The target is a DUF2267 domain-containing protein from Pedomonas.

Target sequence: MSTTGLDDFDKTLEASRAWLGEIGEAIGPDTQRCYHALRAVLTTLRDRLPIDQSALLAAELPLLIRGVFYEGFRPADVPLPLRRQDEFVTLVAKRFGNIGPVSPRASTIAVFRVLQRHLSRPLLATLKTSLPQEIRALFQPEPAADAPGPHRDDAPSRSATGESPSRDWGTALSGQESDPHIRPDKLS

Starting minibinder, 66 residues: RDFAVYSFDEVVEKIKKYFPDLSEEDIEDLAKYALRAQEFMRRYRERGASSAAEFARFFKEEFEKR

Backbone model:
Amino acid sequence: MSTTGLDDFDKTLEASRAWLGEIGEAIGPDTQRCYHALRAVLTTLRDRLPIDQSALLAAELPLLIRGVFYEGFRPADVPLPLRRQDEFVTLVAKRFGNIGPVSPRASTIAVFRVLQRHLSRPLLATLKTSLPQEIRALFQPEPAADAPGPHRDDAPSRSATGESPSRDWGTALSGQESDPHIRPDKLS
Amino acid sequence: RDFAVYSFDEVVEKIKKYFPDLSEEDIEDLAKYALRAQEFMRRYRERGASSAAEFARFFKEEFEKR
Repeated sequence: MSTTGLDDFDKTLEASRAWLGEIGEAIGPDTQRCYHALRAVLTTLRDRLPIDQSALLAAELPLLIRGVFYEGFRPADVPLPLRRQDEFVTLVAKRFGNIGPVSPRASTIAVFRVLQRHLSRPLLATLKTSLPQEIRALFQPEPAADAPGPHRDDAPSRSATGESPSRDWGTALSGQESDPHIRPDKLS
Repeated sequence: RDFAVYSFDEVVEKIKKYFPDLSEEDIEDLAKYALRAQEFMRRYRERGASSAAEFARFFKEEFEKR
């Protein structure tokens, strides 16, 4: 049973858990690492955007994540003059803190992918137009959209009371990490 | 509407339930940030302002001169 105010807070916690789970699909399921990645990327993006666009972005964030987005914001110092992808990623790396061996570039791409999934199309278009091309390129398309293979549906043999197929993002993706189609590759 | 005033401890317990693997320090920070964001938005809305430009001015006022 939920109270009125706690119901609203539960919604932001559920949304925030979904966002962190989705980041974990790309960089591993360590929740604290995913949270630090989210914080580092969002605050760097906040500081690269003009103030008006940071305000629009914040308005579409779940309240918990919006609180993180506001942390340490200094409007007088923005937008930071980050034009190159490596400049952006370097600042993300500095803001990670000491959370272990995580690729800042992969983390940035993972967070940008989550933004693409959850932000409105008009906001995404505005953000992409405002960012230099190299930073905009961090908004990568989903790699396996419409894979031609067989169905990737959940196991339909679950009959119990699970008559409605549920989307267990974390569990389903964990089962796929041994999938050979994703090969970490340093060759280039 | 200000129907619910959550104590810091109540928010911390809610966050612990959803994110049991976060450190206590991160959970307490998240609770603080979320409550500050909620209060910030409440004050902004009390001004009757609704544009991004008004929000940016309000945000600058709140953070430039603490």

Every structure and every change in binding you meet here is a computed prediction, not a measurement.

## Variant 1

We begin with D2S+F3I+A56V. The binder's D2 and F3 make no lasting contact, while A56, in its third helix, rests against the target's I51. What these substitutions produce is tighter predicted binding, so we carry them forward.

S2 and I3 stay free, but V56 reaches the target's D52, A55 and L56. The binder resettles, and its D26 and K60 gain salt bridges to R39 and D52. Valine may fill this patch better, though we cannot credit it alone.

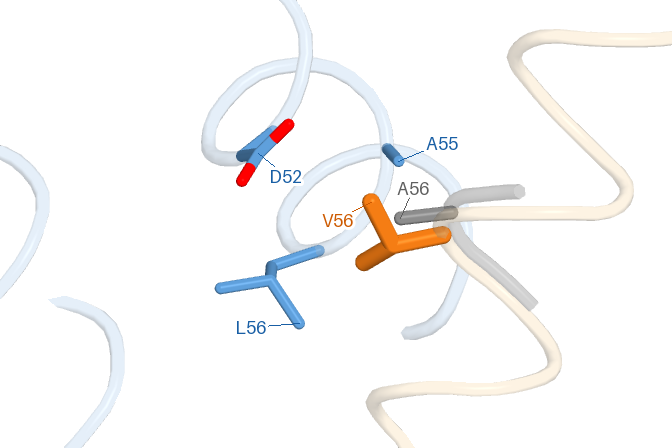
A56V beside the target's D52, A55 and L56, with the old side chain gray, the new one orange and target residues blue. Each close-up shows one of several predicted models, with close polar atoms joined by dashes; the description keeps to bonds found in a majority of the models.

## Variant 2

Next comes S23H+Q38F+E64W. The binder's S23 hydrogen-bonds through its backbone to the target's Q32, Q38 grazes L63, and E64 lies against I51 and P75. Judged against the best design so far, the predicted hold is neither firmer nor looser, so we keep what we have.

H23 retains the backbone bond, F38 leans on L63, and W64 meets P75 and A76. Gains and losses around the target's F9 and L6 may cancel out.

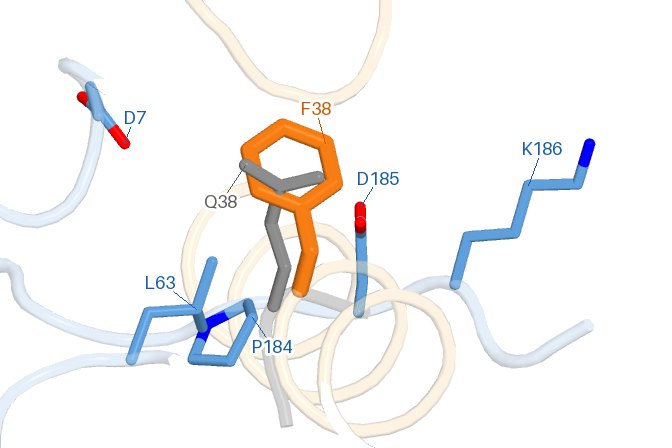
Q38F with the target's D7, L63, P184, D185 and K186.

## Variant 3

Now take I3W+S51M+E64L. The binder's loop residues I3 and S51 have no steady partner, and E64 touches the target's I51 and P75. Introducing these substitutions lowers predicted affinity, and we drop them.

W3 finds no partner, M51 reaches A55, and L64 loses contact. The binder moves, breaking the salt bridge from its R36 to the target's E71. Added hydrophobic surface presumably helps little unless it meets the target.

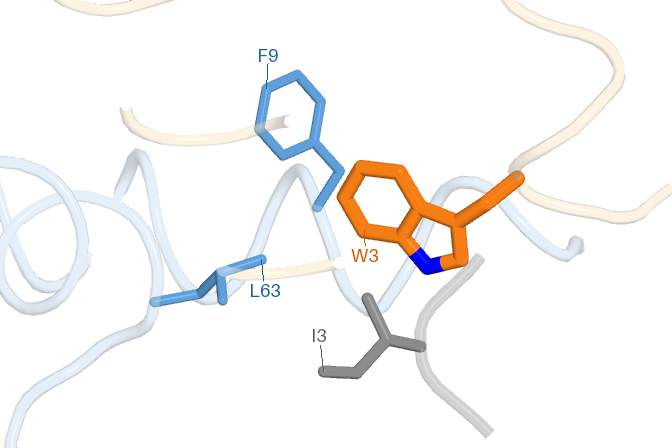
I3W near the target's F9 and L63.

## Variant 4

In E10I+Y18I+A52Q, the binder's Y18, in the first helix, starts out hydrogen-bonded to the target's D10 and lying along L13, E14 and R17. E10 only brushes L6, and A52 brushes L56. This variant is worth a look because it doesn't move predicted binding, and we leave it aside.

I10 still only brushes L6, Q52 settles against L56, and I18 keeps L13 and R17. The tyrosine's hydrogen bond seems dispensable.

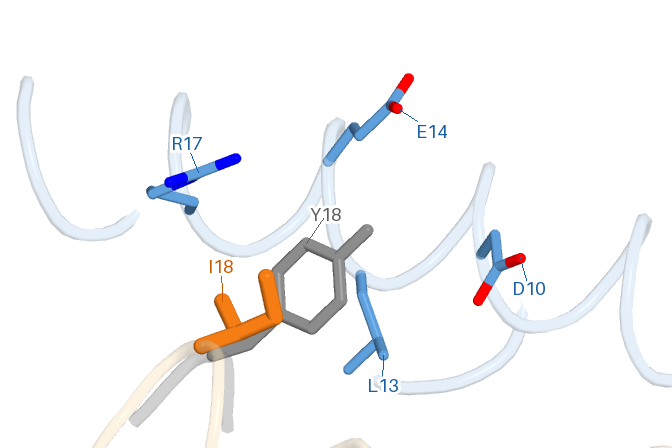
Y18I with the target's D10, L13, E14 and R17.

## Variant 5

A52Q+F59L+F63A changes the binder's third helix. A52 skims the target's L56, F59 contacts I51, A55, Y70 and F73, and F63 contacts Y70, F73 and P75. The predicted interface is likely worse than that of the best design so far.

Q52 bonds to D52's backbone, but L59 loses A55 and A63 keeps only P75. The binder's A37 and F40 also leave Y70. Since A52Q appeared in a neutral variant, I suspect the smaller side chains underfill this aromatic patch.

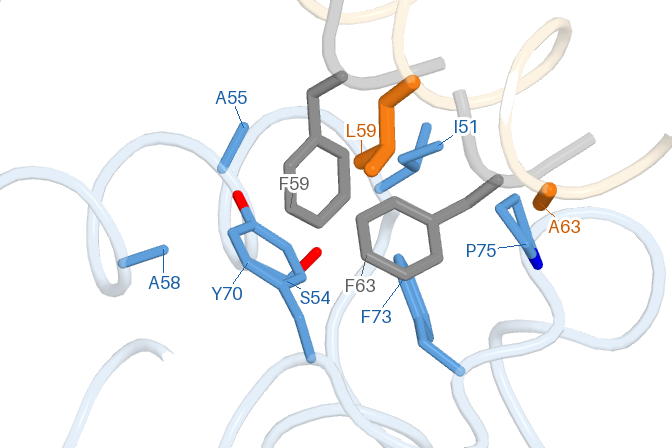
F59L and F63A among the target's I51, A55, Y70, F73 and P75.

## Variant 6

Consider K14R+L30E+F55L. The binder's K14 forms a salt bridge with the target's D10, L30 in the second helix sits against Y35 and L64, and F55 covers A55 and A59. What we get is far weaker predicted binding.

R14 keeps the bridge. E30 hydrogen-bonds to Y35, but puts a charge beside the nonpolar L64 and V68, while L55 abandons both alanines for D52. Either burying a charge or losing the ring could be costly.

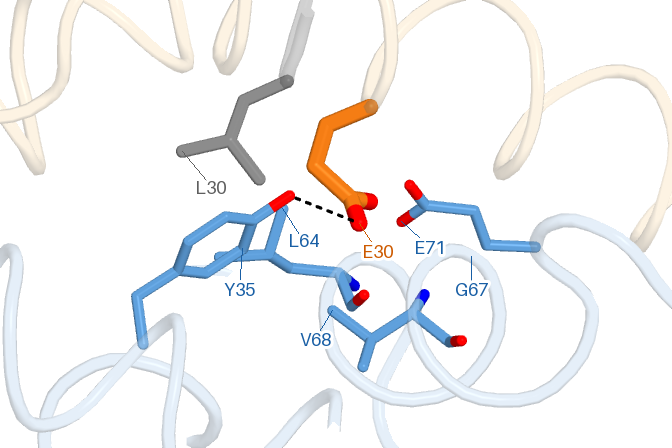
L30E with the target's Y35, L64, G67, V68 and E71.

## Variant 7

Here is Y18D+R45F+F63L. The binder's Y18 spans the target's D10, L13, E14 and R17, R45 hydrogen-bonds to L173's backbone, and F63 meets Y70, F73 and P75. Compared with the best design so far, the modelled grip is looser.

D18 gains a salt bridge to R17 but loses D10 and E14. F45 has no partner, and L63 misses Y70. The new charge pair apparently cannot repay those losses.

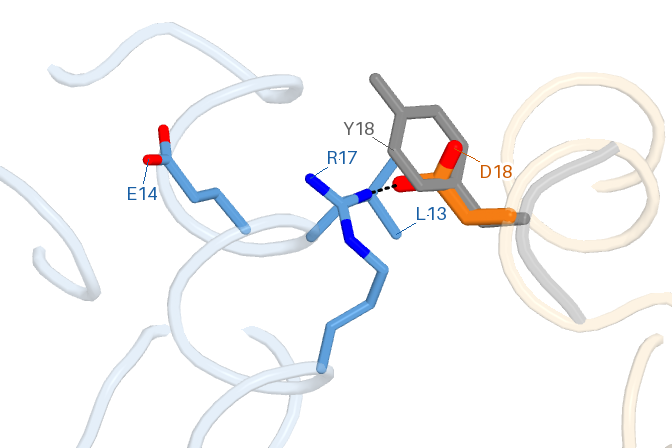
Y18D beside the target's L13, E14 and R17.

## Variant 8

With Y6F+R45P+F59L, we change the binder's Y6 and R45, which hydrogen-bond to the target's backbone at G5 and L173, and F59, which touches I51, A55, Y70 and F73. Introducing these substitutions sharply lowers predicted affinity.

Both hydrogen bonds disappear, and L59 again loses A55. Proline may also disturb the second helix, since it lacks the backbone hydrogen a helix relies on. We cannot separate these effects.

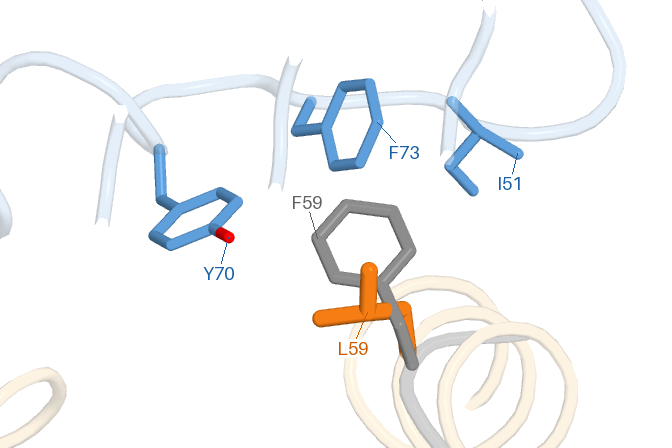
L59, from F59L, against the target's I51, Y70 and F73.

## Variant 9

Turn to L22I+L30A+A34V. The binder's loop residue L22 nestles against the target's T31, Q32 and Y35, L30 touches Y35 and L64, and A34 touches F9. This one deserves a look because it impairs predicted binding.

I22 loses Q32, A30 hardly reaches its partners, and V34 moves to L63 and L64. Leucine's reach may be what the surface around Y35 needs.

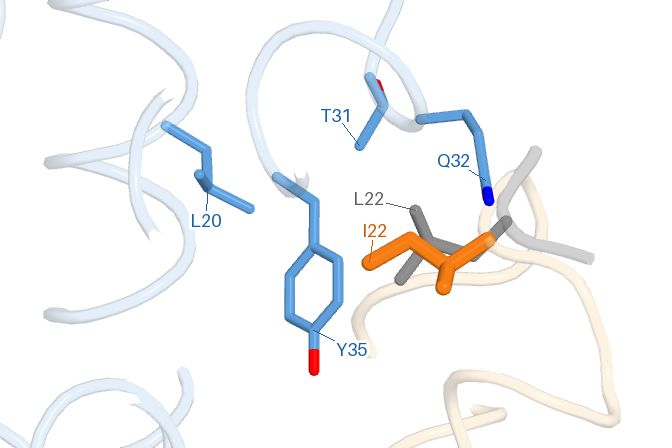
L22I with the target's L20, T31, Q32 and Y35.

## Variant 10

Now R1T+F19L+D26Q. The binder's R1 grazes the target's E177, and F19 lies on S16, R17 and L20. D26 touches Y35, hydrogen-bonds to Q32 and H36, and pairs with R39. The predicted interface is likely equal to that of the best design so far, which stays.

T1 remains peripheral, L19 keeps R17 and L20, and Q26 keeps the H36 bond without the salt bridge. New contacts from the binder's I15 to L13 and L64 may compensate.

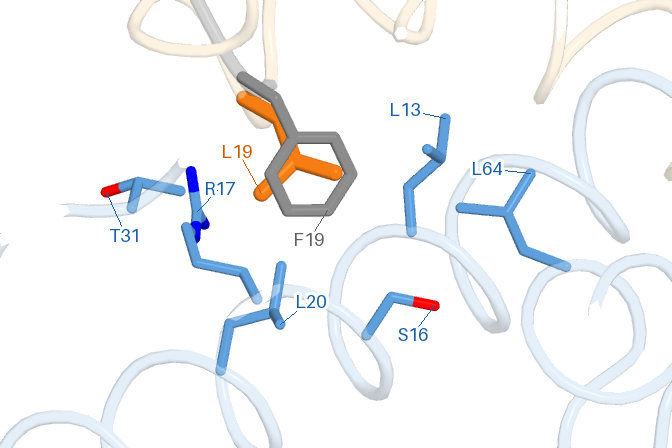
F19L with the target's L13, S16, R17, L20 and L64.

## Variant 11

V11A+Y18F+Y33F trims the binder. V11 touches the target's F9, Y18 bonds to D10 and lies along its helix, and Y33 covers G67, V68 and E71. What this produces is essentially unaltered predicted binding, and we pass it over.

A11 still reaches F9, and both rings keep their neighbors, losing only the D10 hydrogen bond. Neither hydroxyl seems to contribute much.

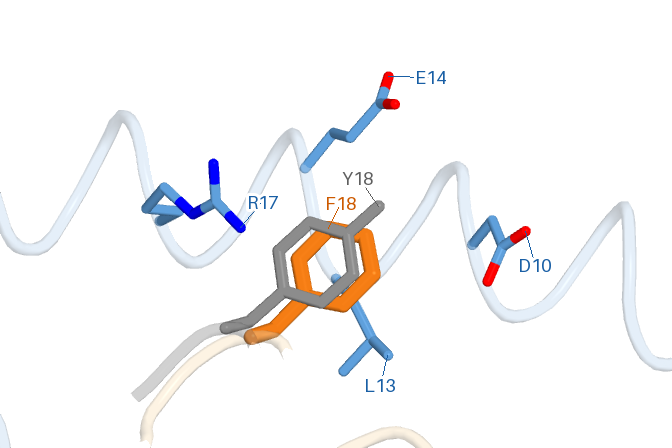
Y18F alongside the target's D10, L13, E14 and R17.

## Variant 12

In L22G+F63L+E64L, we replace the binder's L22, beside the target's T31, Q32 and Y35, along with F63, on Y70, F73 and P75, and E64, on I51 and P75. Against the best design so far, the computed hold is looser.

G22 loses contact, and nearby the binder's S23 and D26 lose their links to Q32 and R39. L63 again misses Y70, and L64 keeps only P75. A floppier loop and a thinner aromatic patch could both contribute.

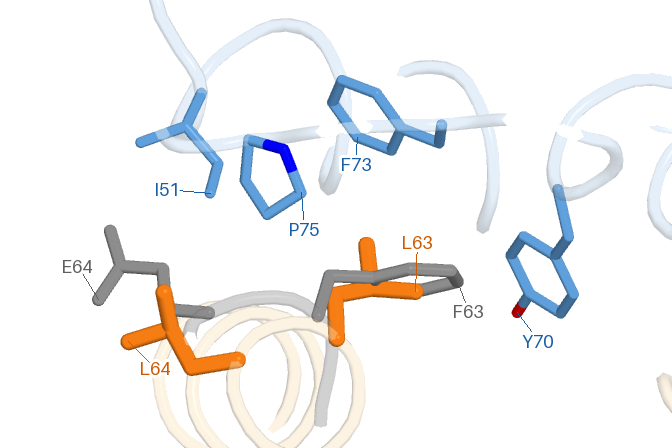
F63L and E64L with the target's I51, Y70, F73 and P75.

## Variant 13

Take F19M+A37K+K60R. The binder's F19 meets the target's S16, R17 and L20, A37 sits against L63 and Y70, and K60 touches I51 and pairs with D52. Introducing these substitutions greatly lowers predicted affinity.

M19 keeps R17 and L20, as leucine did in a neutral variant, so I look elsewhere. K37 brings a long, charged side chain against G67 and Y70, and R60 disengages despite keeping its charge. Either could explain the drop.

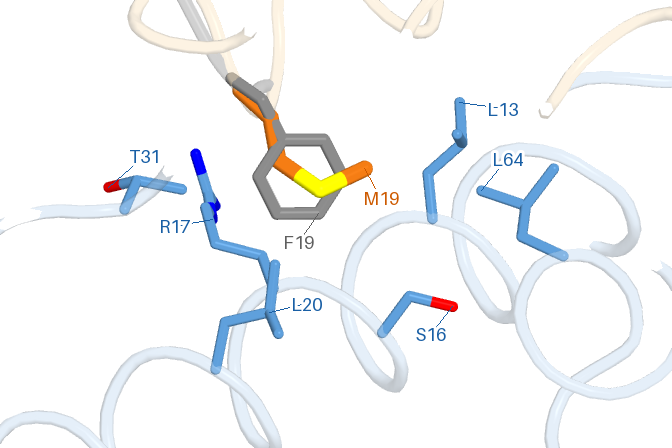
F19M with the target's L13, S16, R17, L20 and L64.

## Variant 14

Next is V11W+I15W+F55I. The binder's V11 touches the target's F9, I15 skims F9, L13 and L64, and F55 covers A55 and A59. It is worth examining because it severely impairs predicted binding.

Both tryptophans reach the target's L64, but I55 loses contact, and the shifted binder gives up its bridge to R39. The bulky rings may pry the surfaces apart, and a ring at 55 may again be missed.

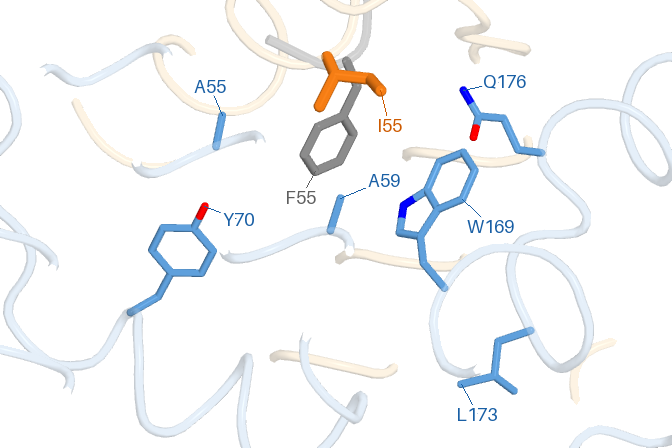
F55I near the target's A55, A59, Y70, W169 and L173.

## Variant 15

R1Y+D26H+R45Y replaces charges with rings. The binder's R1 brushes the target's E177, D26 engages Q32, Y35, H36 and R39, and R45 bonds to L173's backbone. The predicted interface is likely far worse than that of the best design so far.

Neither tyrosine finds a partner. H26 keeps the Q32 bond but loses the H36 bond and the salt bridge. Glutamine lost that bridge too without evident cost, so histidine's fit or the loss of R45 seems more suspect.

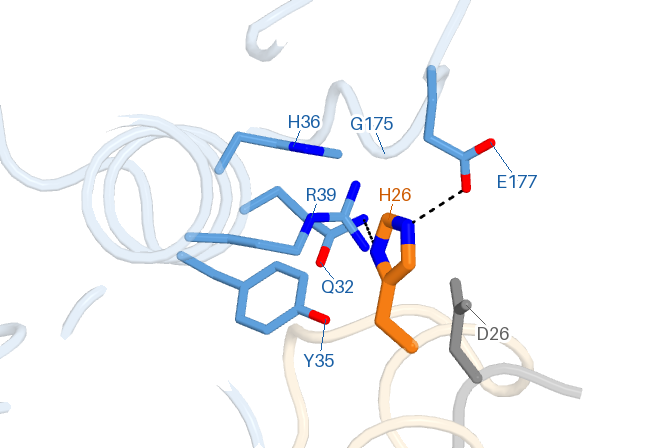
D26H with the target's Q32, Y35, H36 and R39.

## Variant 16

Now consider K14L+Y33Q+A34F. The binder's K14 touches the target's L6 and pairs with D10, Y33 covers G67, V68 and E71, and A34 meets F9. What results is about the same predicted binding, so the best design so far stands.

L14 trades the salt bridge for contact with F9, Q33 loses V68, and F34 spreads across F9, L63 and L64. Nonpolar gains may balance the losses.

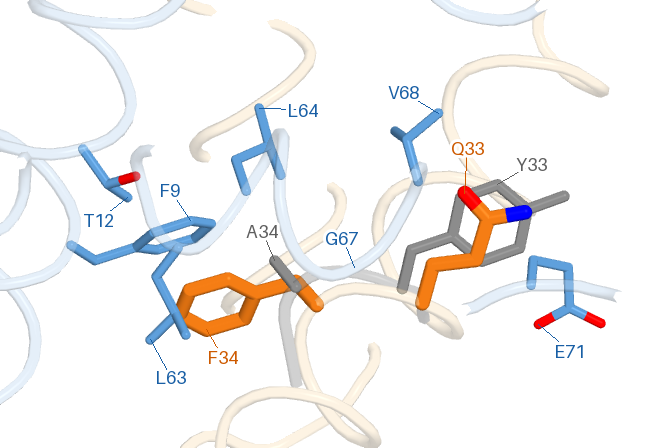
Y33Q and A34F with the target's F9, L63, L64, G67, V68 and E71.

## Variant 17

In Q38H+Y44F+F55Y, the binder's Q38 and Y44, in the second helix, start out just brushing the target's L63 and L173, while F55 covers A55 and A59. Judged against the best design so far, the predicted hold is firmer, and we adopt all these substitutions.

H38 rests on L63, and F44 reaches I182. Y55 keeps both alanines, adds I182 and hydrogen-bonds to Y70. As the binder resettles, its R1 and I3 also engage F9. Keeping the ring while adding a satisfied hydroxyl plausibly helps, but no variant isolates it.

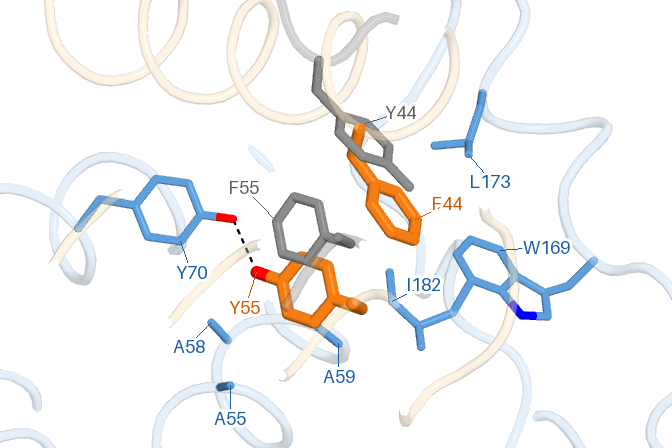
F55Y and Y44F with the target's A55, A59, Y70, L173 and I182.

## Variant 18

On that design we try Y18H+F19L+E64L. The binder's Y18 bonds to the target's D10 and touches L13, E14 and R17, F19 meets S16, R17, L20 and L64, and E64 touches I51 and P75. Introducing these substitutions keeps predicted affinity about level, so we leave them out.

H18 retains L13 and E14, L19 retains R17 and L20, and L64 keeps both partners. These positions seem to tolerate some change.

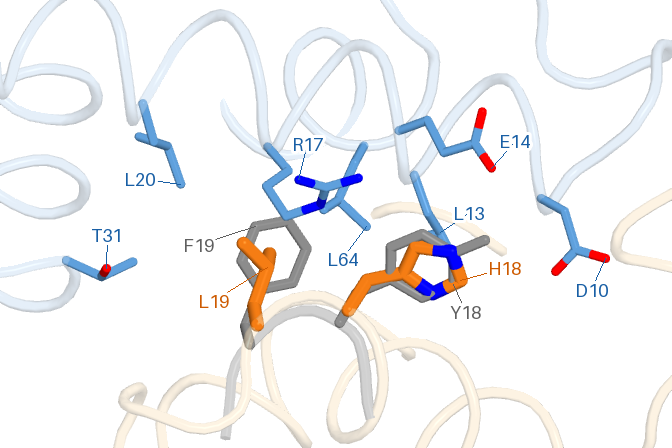
F19L and Y18H with the target's D10, L13, E14, R17, L20 and L64.

## What this target wants

The best design overall is variant 17, carrying D2S+F3I+Q38H+Y44F+F55Y+A56V. It is predicted to bind far better than the start, with a confidently modelled interface.

Final sequence: RSIAVYSFDEVVEKIKKYFPDLSEEDIEDLAKYALRAHEFMRRFRERGASSAAEYVRFFKEEFEKR

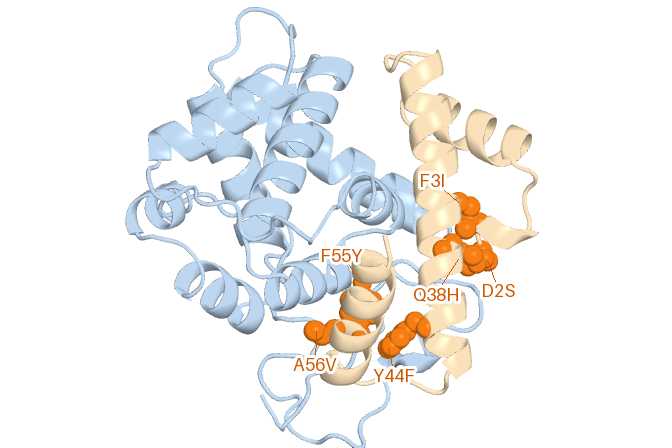
The final complex, with the target pale blue, the binder pale orange and side chains that differ from the start as orange spheres.

Remember that substitutions always came in groups, so these lessons are inferences. The predictions favor aromatic side chains on the binder's third helix: tyrosine at 55, bonding to the target's Y70, and phenylalanine at 59 and 63, against Y70 and F73. Beside them, they favor valine at 56 and lysine at 60, facing D52.

Around the target's Y35, they favor leucine at binder positions 22 and 30, with aspartate or glutamine at 26 to bond with H36. Binder positions 18, 19 and 33 are more forgiving, and salt bridges from 14 and 26 appear negotiable.

The predictions argue against removing the rings at binder positions 55, 59 and 63, placing charges at 30 or 37, and crowding 11 and 15 with tryptophan. They also favor keeping R45: every variant replacing it fares worse, although it has no steady contact in the final model.